The binder covered a patch of a bacterial DUF4304 domain-containing protein where a face of β-strands meets a short helix and its flanking loops. The surface mixes hydrophobic and polar side chains with acidic groups and arginines.

Target sequence: MNGQDFTRIAGQAFAPFLRELGFIEQPTQISGRAYHANFVGKGHTLSVSFEPGDDYFSIMLLTNGADDLASIDDRAKTPRLSDLNARYAALISHSEREANEKYFAGVIANHPFERQLLKFAKELRLVLPKHLT

Starting 66-residue minibinder: GELERRLKEGVFQILIALAHELEREYQKAKREGEDPEEVARRVLAGLRAYLQSPEGQAHALSLALQ

In silico complex, binder last:
Amino acid sequence: MNGQDFTRIAGQAFAPFLRELGFIEQPTQISGRAYHANFVGKGHTLSVSFEPGDDYFSIMLLTNGADDLASIDDRAKTPRLSDLNARYAALISHSEREANEKYFAGVIANHPFERQLLKFAKELRLVLPKHLT
Amino acid sequence: GELERRLKEGVFQILIALAHELEREYQKAKREGEDPEEVARRVLAGLRAYLQSPEGQAHALSLALQ
């Protein structure tokens, strides 16, 4: 998945529901070997990263104004998507999961990595609102 | 003032990228059977040193002046 494909799928899968939650998409960044899609709002940054060389995805919710890496290492302050899933997945009803699938029905993901990002967006849309409430 | 606020924003942009690097190394340690907390501490120390280095400070200033 190249940078154009990453920017497209991040903008199509993540940006719409994050905007509904008050997060605004920033320009895609390249840092070293990774692409980053950052969404800013509510005193937080939701950051989606993909490193093509290692086929590695990372999604985390940072608090704006964090000034050291120790607070970022603290998963209570800077949860990763997996932390949010572990905390909130049991609170998600079957009907919410069904509606969530319909919400993303128009997003086209033709590459395995695009499908993986879409899967993460689906997970995030279910759990992030529970965390922000 | 304004420059100080922009410097903080530049540092935060660098921190985002470094946070993802830290997470990647943590998960790599888990997959490879290493102690992920020890690996994370070592990587964190190196990344913190970068942020304090002339190179890291120049990077943050460059972002602040854009």

The binder's first helix lay across this patch, making contacts from Phe12 to Gln27, while leucines on its second helix gathered around target Leu69. All structures and outcomes described here were computed, and none was confirmed by experiment.

## Design 1: G10A/L18M

With G10A/L18M in place, the binder was predicted to outperform the starting design. Both positions lay in the first helix. Ala10, like the glycine before it, made no lasting target contact, and Met18 took over the leucine's packing against target Leu69. Alanine may have steadied the helix, but the contacts did not explain the gain or separate the substitutions. This became the working design.

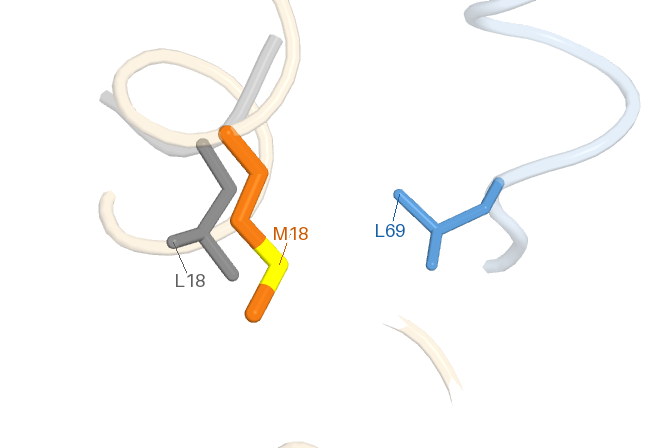
L18M beside target Leu69, with the old side chain in gray, the new one in orange and the target in blue. Only one of the repeated predictions is pictured each time, with dashes for its possible hydrogen bonds; only those that persist from model to model count as bonds in the text.

## Design 2: F12V/Q27S

Once F12V/Q27S was introduced, predicted binding became far weaker. Binder Phe12 had spread across target Thr45, Leu62, Thr63, Asn64 and Ala66, whereas Val12 found no stable partner. Further along the helix, Ser27 still touched target Tyr56, as glutamine had. Losing the aromatic ring seemed the likelier cause, though it was not tested alone here. Neither substitution was kept.

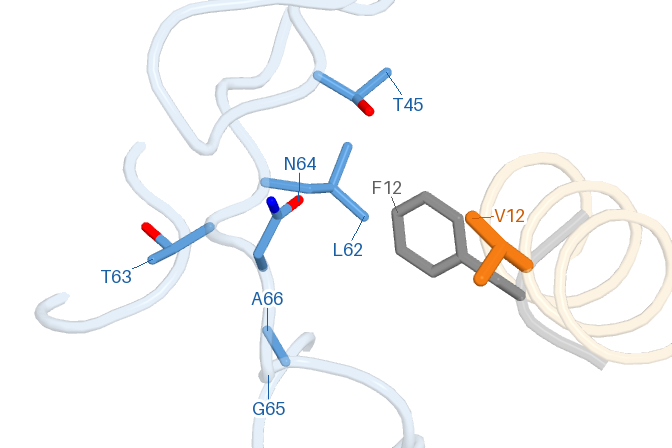
F12V with target Thr45 and the stretch from Leu62 to Ala66.

## Design 3: I16L/R24N

With I16L/R24N, modelled binding suffered. Binder Leu16 kept isoleucine's contact with target Leu62 and added His36 and Ser47. Binder Arg24 had formed salt bridges to target Glu51 and Asp54; Asn24 replaced these with hydrogen bonds and lost a backbone hydrogen bond to target Tyr56. Giving up a positive charge beside acidic residues may have outweighed the extra packing. The pair was dropped.

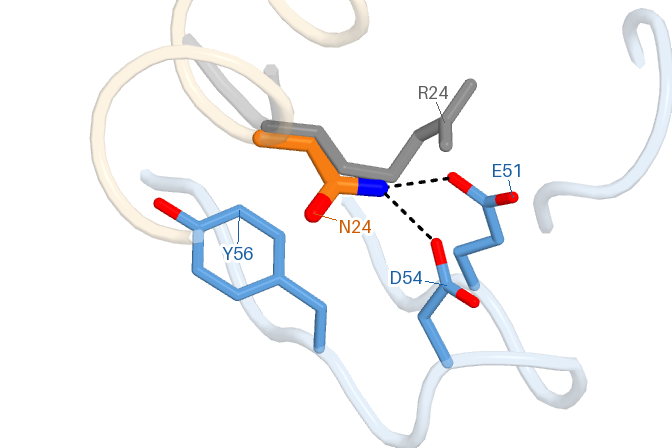
R24N with target Glu51, Asp54 and Tyr56.

## Design 4: A19Q/E23K

In predicted binding, the A19Q/E23K variant was severely impaired. Binder Ala19 had nestled against target Met60 and Ile72, and binder Glu23 had paired with target Arg75 and Arg80. The variant could not be placed reliably, so its contacts were unknown. Crowding at position 19 and repulsion between lysine and the arginines were both plausible. The working design stayed as it was.

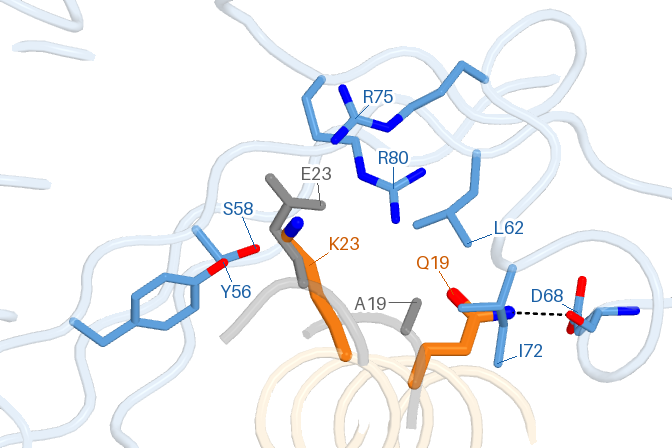
A19Q/E23K with nearby target residues, including Leu62, Ile72, Arg75 and Arg80.

## Design 5: M18F/Q27Y

With M18F/Q27Y in place, the binder roughly matched the working design in the prediction. Phe18 only grazed target Leu69, where methionine had packed, and Tyr27 preserved the contact with target Tyr56. Elsewhere, binder Leu15 reached target Asp68, while binder Arg24 lost its salt bridge to target Glu51. The aromatic rings brought no evident net benefit and were not retained.

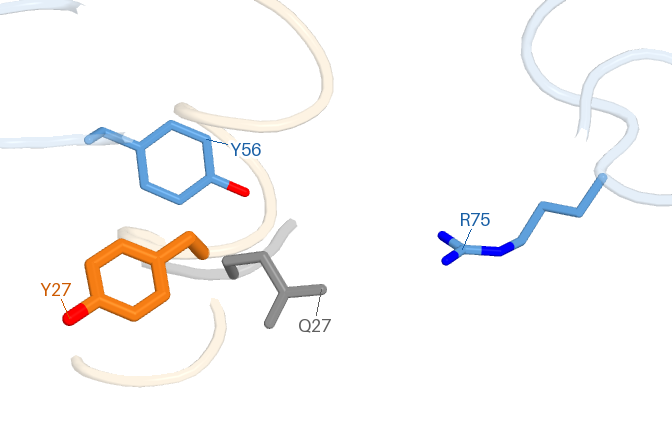
Q27Y with target Tyr56 and Arg75.

## Design 6: A19K/E23M

Once A19K/E23M was introduced, the design became a much weaker binder in the model. Lys19 left alanine's hydrophobic site for a salt bridge with target Asp67. Met23 lay against target Met60 and Arg80 but could not reproduce glutamate's salt bridges. The binder shifted, and its Phe12 came away from target Thr45, Leu62 and Thr63. The new charge pair apparently could not offset this disruption, and the design was set aside.

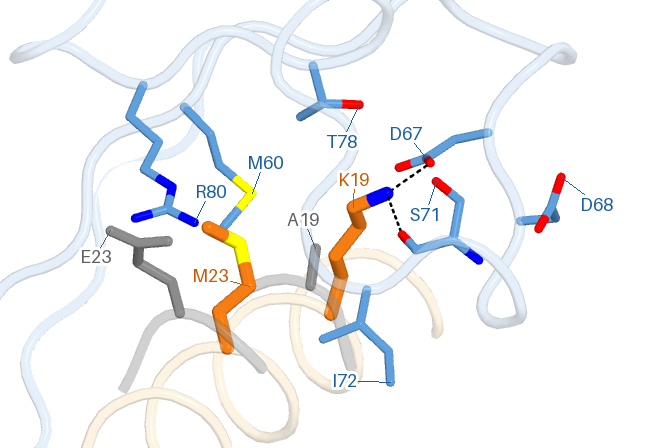
A19K/E23M with target residues including Met60, Asp67, Ile72 and Arg80.

## Design 7: K28R/G56F

For K28R/G56F, computed binding was essentially unaffected. Neither binder position 28 in the first helix nor position 56 in the third held a steady target contact before or after. Binder Leu15 lost touch with target Leu69 at no apparent cost. The substitutions were not carried forward.

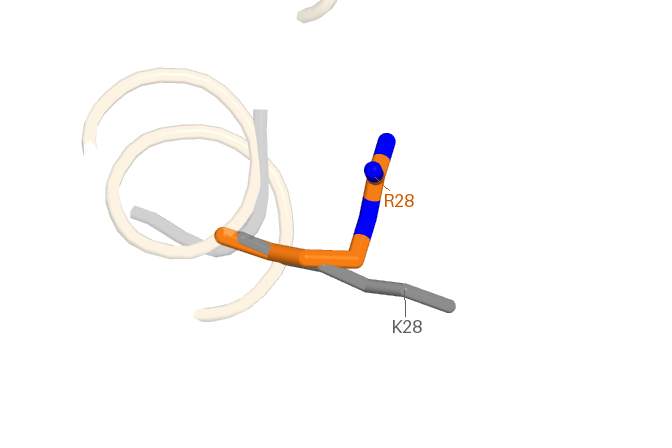
K28R, with no target residue close enough to be drawn.

## Design 8: R42Q

The R42Q variant was about unchanged in predicted binding. Neither arginine nor glutamine engaged the target from this position in the binder's second helix, which probably explained why removing the charge mattered so little. The working design kept Arg42.

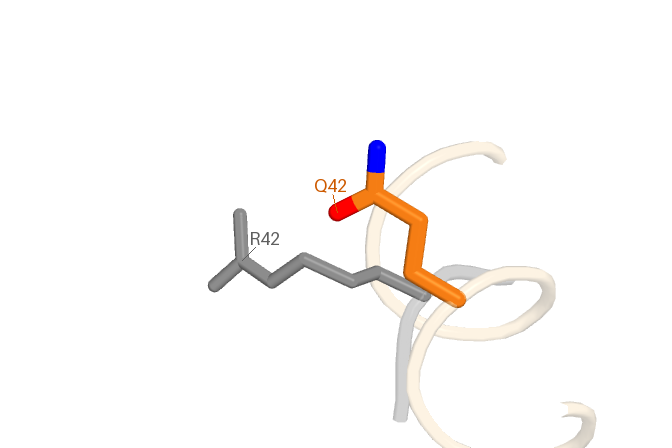
R42Q, with no target residue within drawing range.

## Design 9: E23Y

With E23Y in place, the binder was predicted to underperform the working design. Tyr23 rested against target Arg75 and Arg80 and hydrogen-bonded to Ser82, but glutamate's salt bridges and its backbone hydrogen bond to target Tyr56 disappeared. Binder Phe12 also lost some packing. This single substitution suggested that the arginines were better served by a negative charge than by an aromatic ring, and Glu23 stayed.

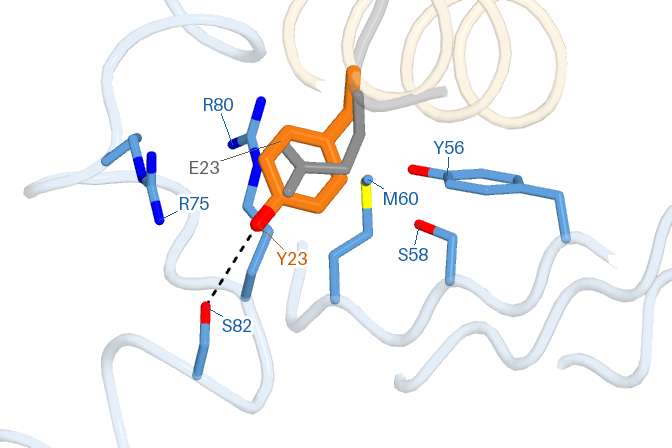
E23Y with target residues including Tyr56, Arg75, Arg80 and Ser82.

## Design 10: A19M/E23Y

Once A19M/E23Y was introduced, modelled binding became far weaker. Met19 touched target Leu62 and Ile72 in place of alanine's Met60 and Ile72, while Tyr23 lay against target Met60 and Arg80 without salt bridges. Binder Phe12 lost target Thr45, Leu62 and Thr63. The decline exceeded that of E23Y alone, pointing to an added cost from methionine, perhaps because its bulk kept the helix from seating closely. Both were discarded.

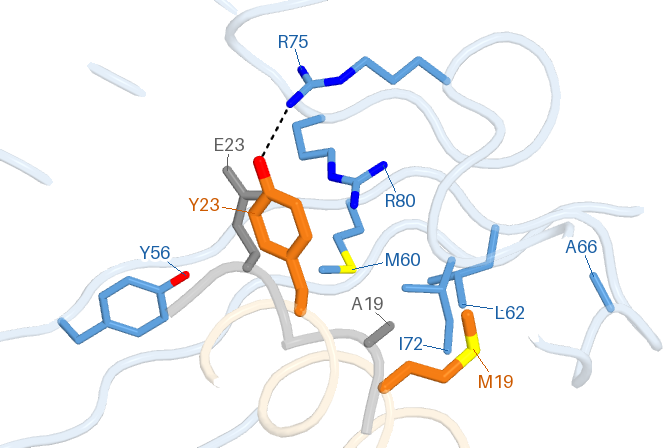
A19M/E23Y with target residues including Met60, Leu62, Ile72 and Arg80.

## Design 11: A17P

With A17P, predicted binding improved. Binder Ala17 had only brushed target Ser31 and His36; Pro17 packed against both and against Gln29. Binder Gln13 also gained a backbone hydrogen bond to target Gln29, although binder Arg24 lost its own to target Tyr56. Proline usually strains a helix, but here the fit of its ring against the strands seemed to outweigh that cost. A17P joined the working design.

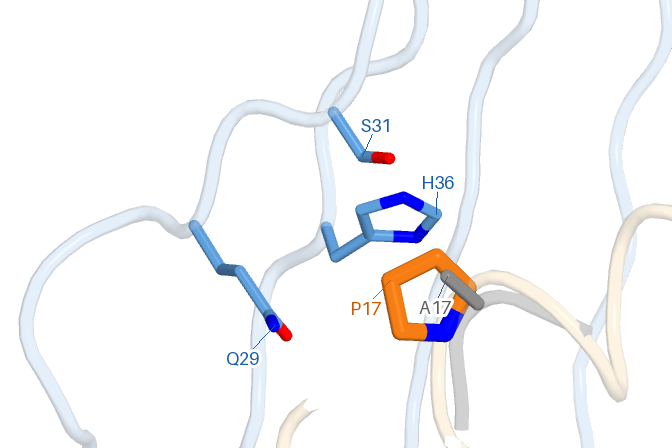
A17P with target Gln29, Ser31 and His36.

## Design 12: E23D/L44M

With E23D/L44M in place, the binder was computed to be about level with the working design. The shorter Asp23 retained the salt bridges to target Arg75 and Arg80, consistent with charge mattering more than length. In the second helix, Met44 extended leucine's contact with target Leu69 to Ala70 and Asp73. Elsewhere, binder Ala19 lost target Ile72, and binder Arg24 lost its bridge to target Glu51. Neither substitution was adopted.

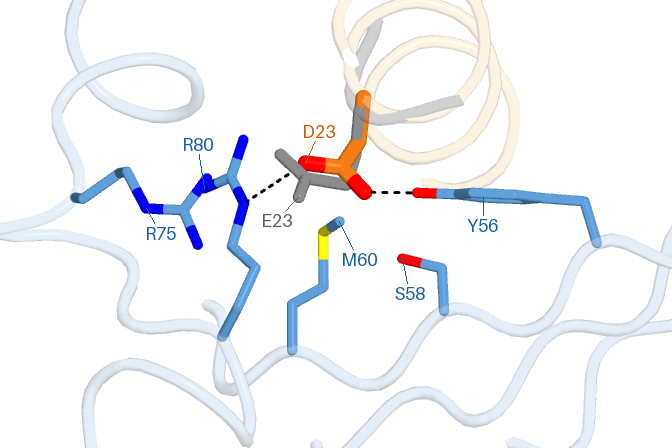
E23D with target Tyr56, Ser58, Met60, Arg75 and Arg80.

## Design 13: R42Q/L47F

Once R42Q/L47F was introduced, the design was predicted to bind more tightly. In the second helix, Leu47 had scarcely reached target Leu69, whereas the larger Phe47 packed against it, joined by binder Arg48. Position 42 remained out of contact. Since R42Q alone had made little difference in an earlier background, better hydrophobic cover of target Leu69 was the likelier explanation. Both substitutions entered the working design.

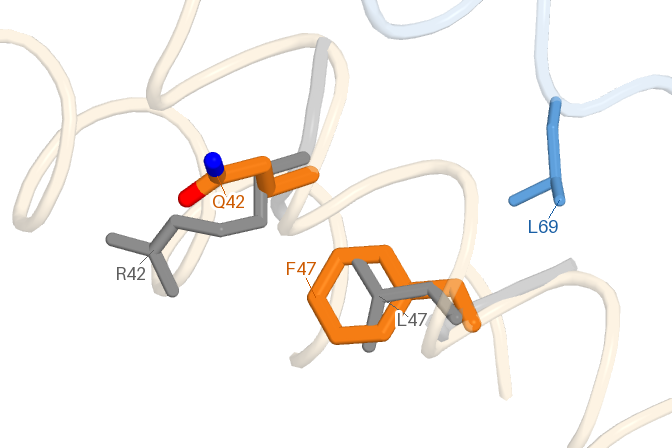
R42Q/L47F with target Leu69.

## Design 14: F12N

For F12N, computed binding suffered. Phenylalanine had covered target Thr45, Leu62, Thr63, Asn64 and Ala66, but Asn12 only skimmed the target loop from Asn64 to Ala66. Binder Val11 also lost target Asp67. A small polar amide apparently could not replace the broad nonpolar face of the ring, and Phe12 was retained.

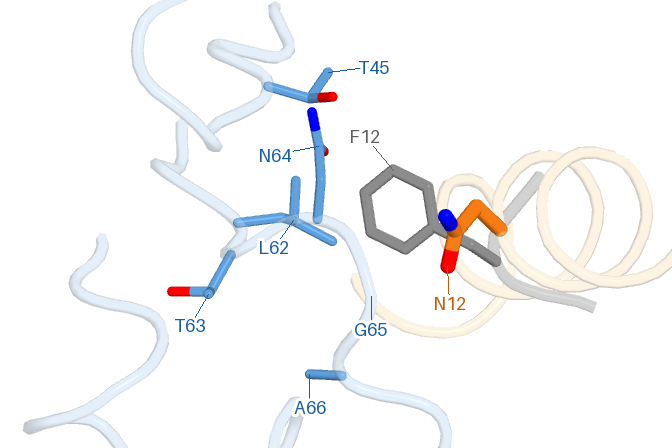
F12N with target Thr45 and residues Leu62 through Ala66.

## Design 15: L44K/S53T

In modelled binding, the L44K/S53T variant was essentially unchanged. Binder Leu44 had touched target Leu69 and Asp73; Lys44 kept Leu69, added Ala70 and formed a salt bridge with Asp73. However, binder Arg48 and Leu51 both came away from target Leu69, possibly cancelling any gain. Position 53, in a binder loop, had no stable contact as serine or threonine. The pair was not kept.

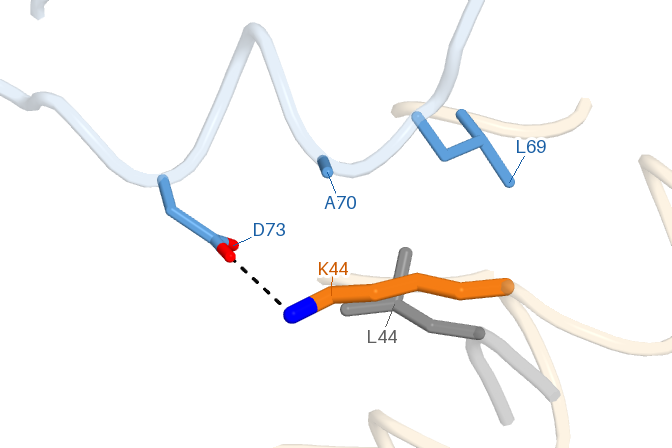
L44K with target Leu69, Ala70 and Asp73.

## Design 16: K8I/A19Q

With K8I/A19Q in place, the binder fell far short of the working design in the prediction. Binder position 8 only grazed the target as either lysine or isoleucine. Gln19 kept alanine's contacts with target Met60 and Ile72 and added Leu62, while binder Leu15 lost target Leu69. Forcing a larger polar group into a close hydrophobic site was the likelier problem, although K8I could not be excluded. Neither was carried forward.

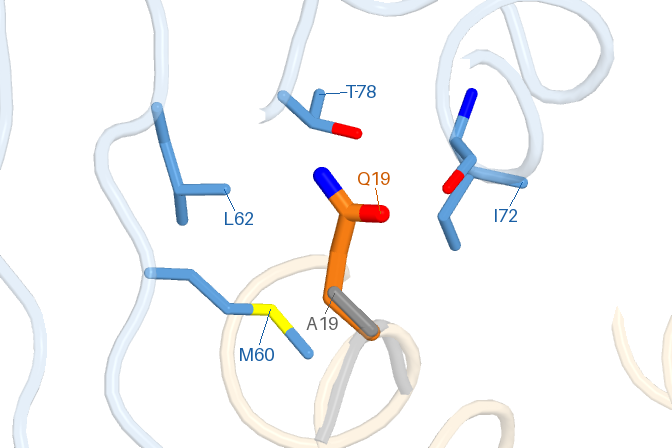
A19Q with target Met60, Leu62, Ile72 and Thr78.

## The final design and the target's preferences

Design 13 was the best overall. It carried G10A/A17P/L18M/R42Q/L47F and was predicted to bind far better than the starting design, with a confidently modelled interface.

Final sequence: GELERRLKEAVFQILIPMAHELEREYQKAKREGEDPEEVARQVLAGFRAYLQSPEGQAHALSLALQ

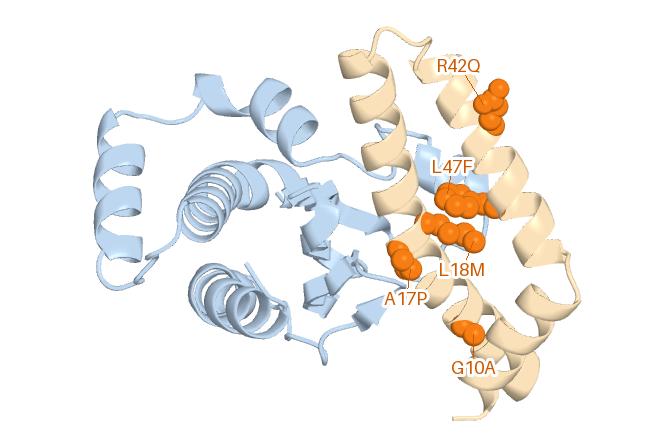
The whole final complex, with the target in pale blue, the binder in pale orange and side chains that differ from the start as orange spheres.

The predictions favored a first helix with a large aromatic residue at binder position 12, proline at 17 against the target's strands, and a small alanine at 19 against target Met60 and Ile72. They also favored an acid at 23, glutamate or apparently aspartate, facing target Arg75 and Arg80, and probably arginine at 24 near target Glu51 and Asp54. Binder His20 hydrogen-bonded to target Ser47 and Ser58 but was never varied. On the second helix, packing around target Leu69 appeared helpful, with phenylalanine at 47 and some latitude at 44.

The changes to avoid, by these predictions, were shrinking Phe12, removing the negative charge at 23 and enlarging Ala19, though the last was only ever tried alongside another substitution.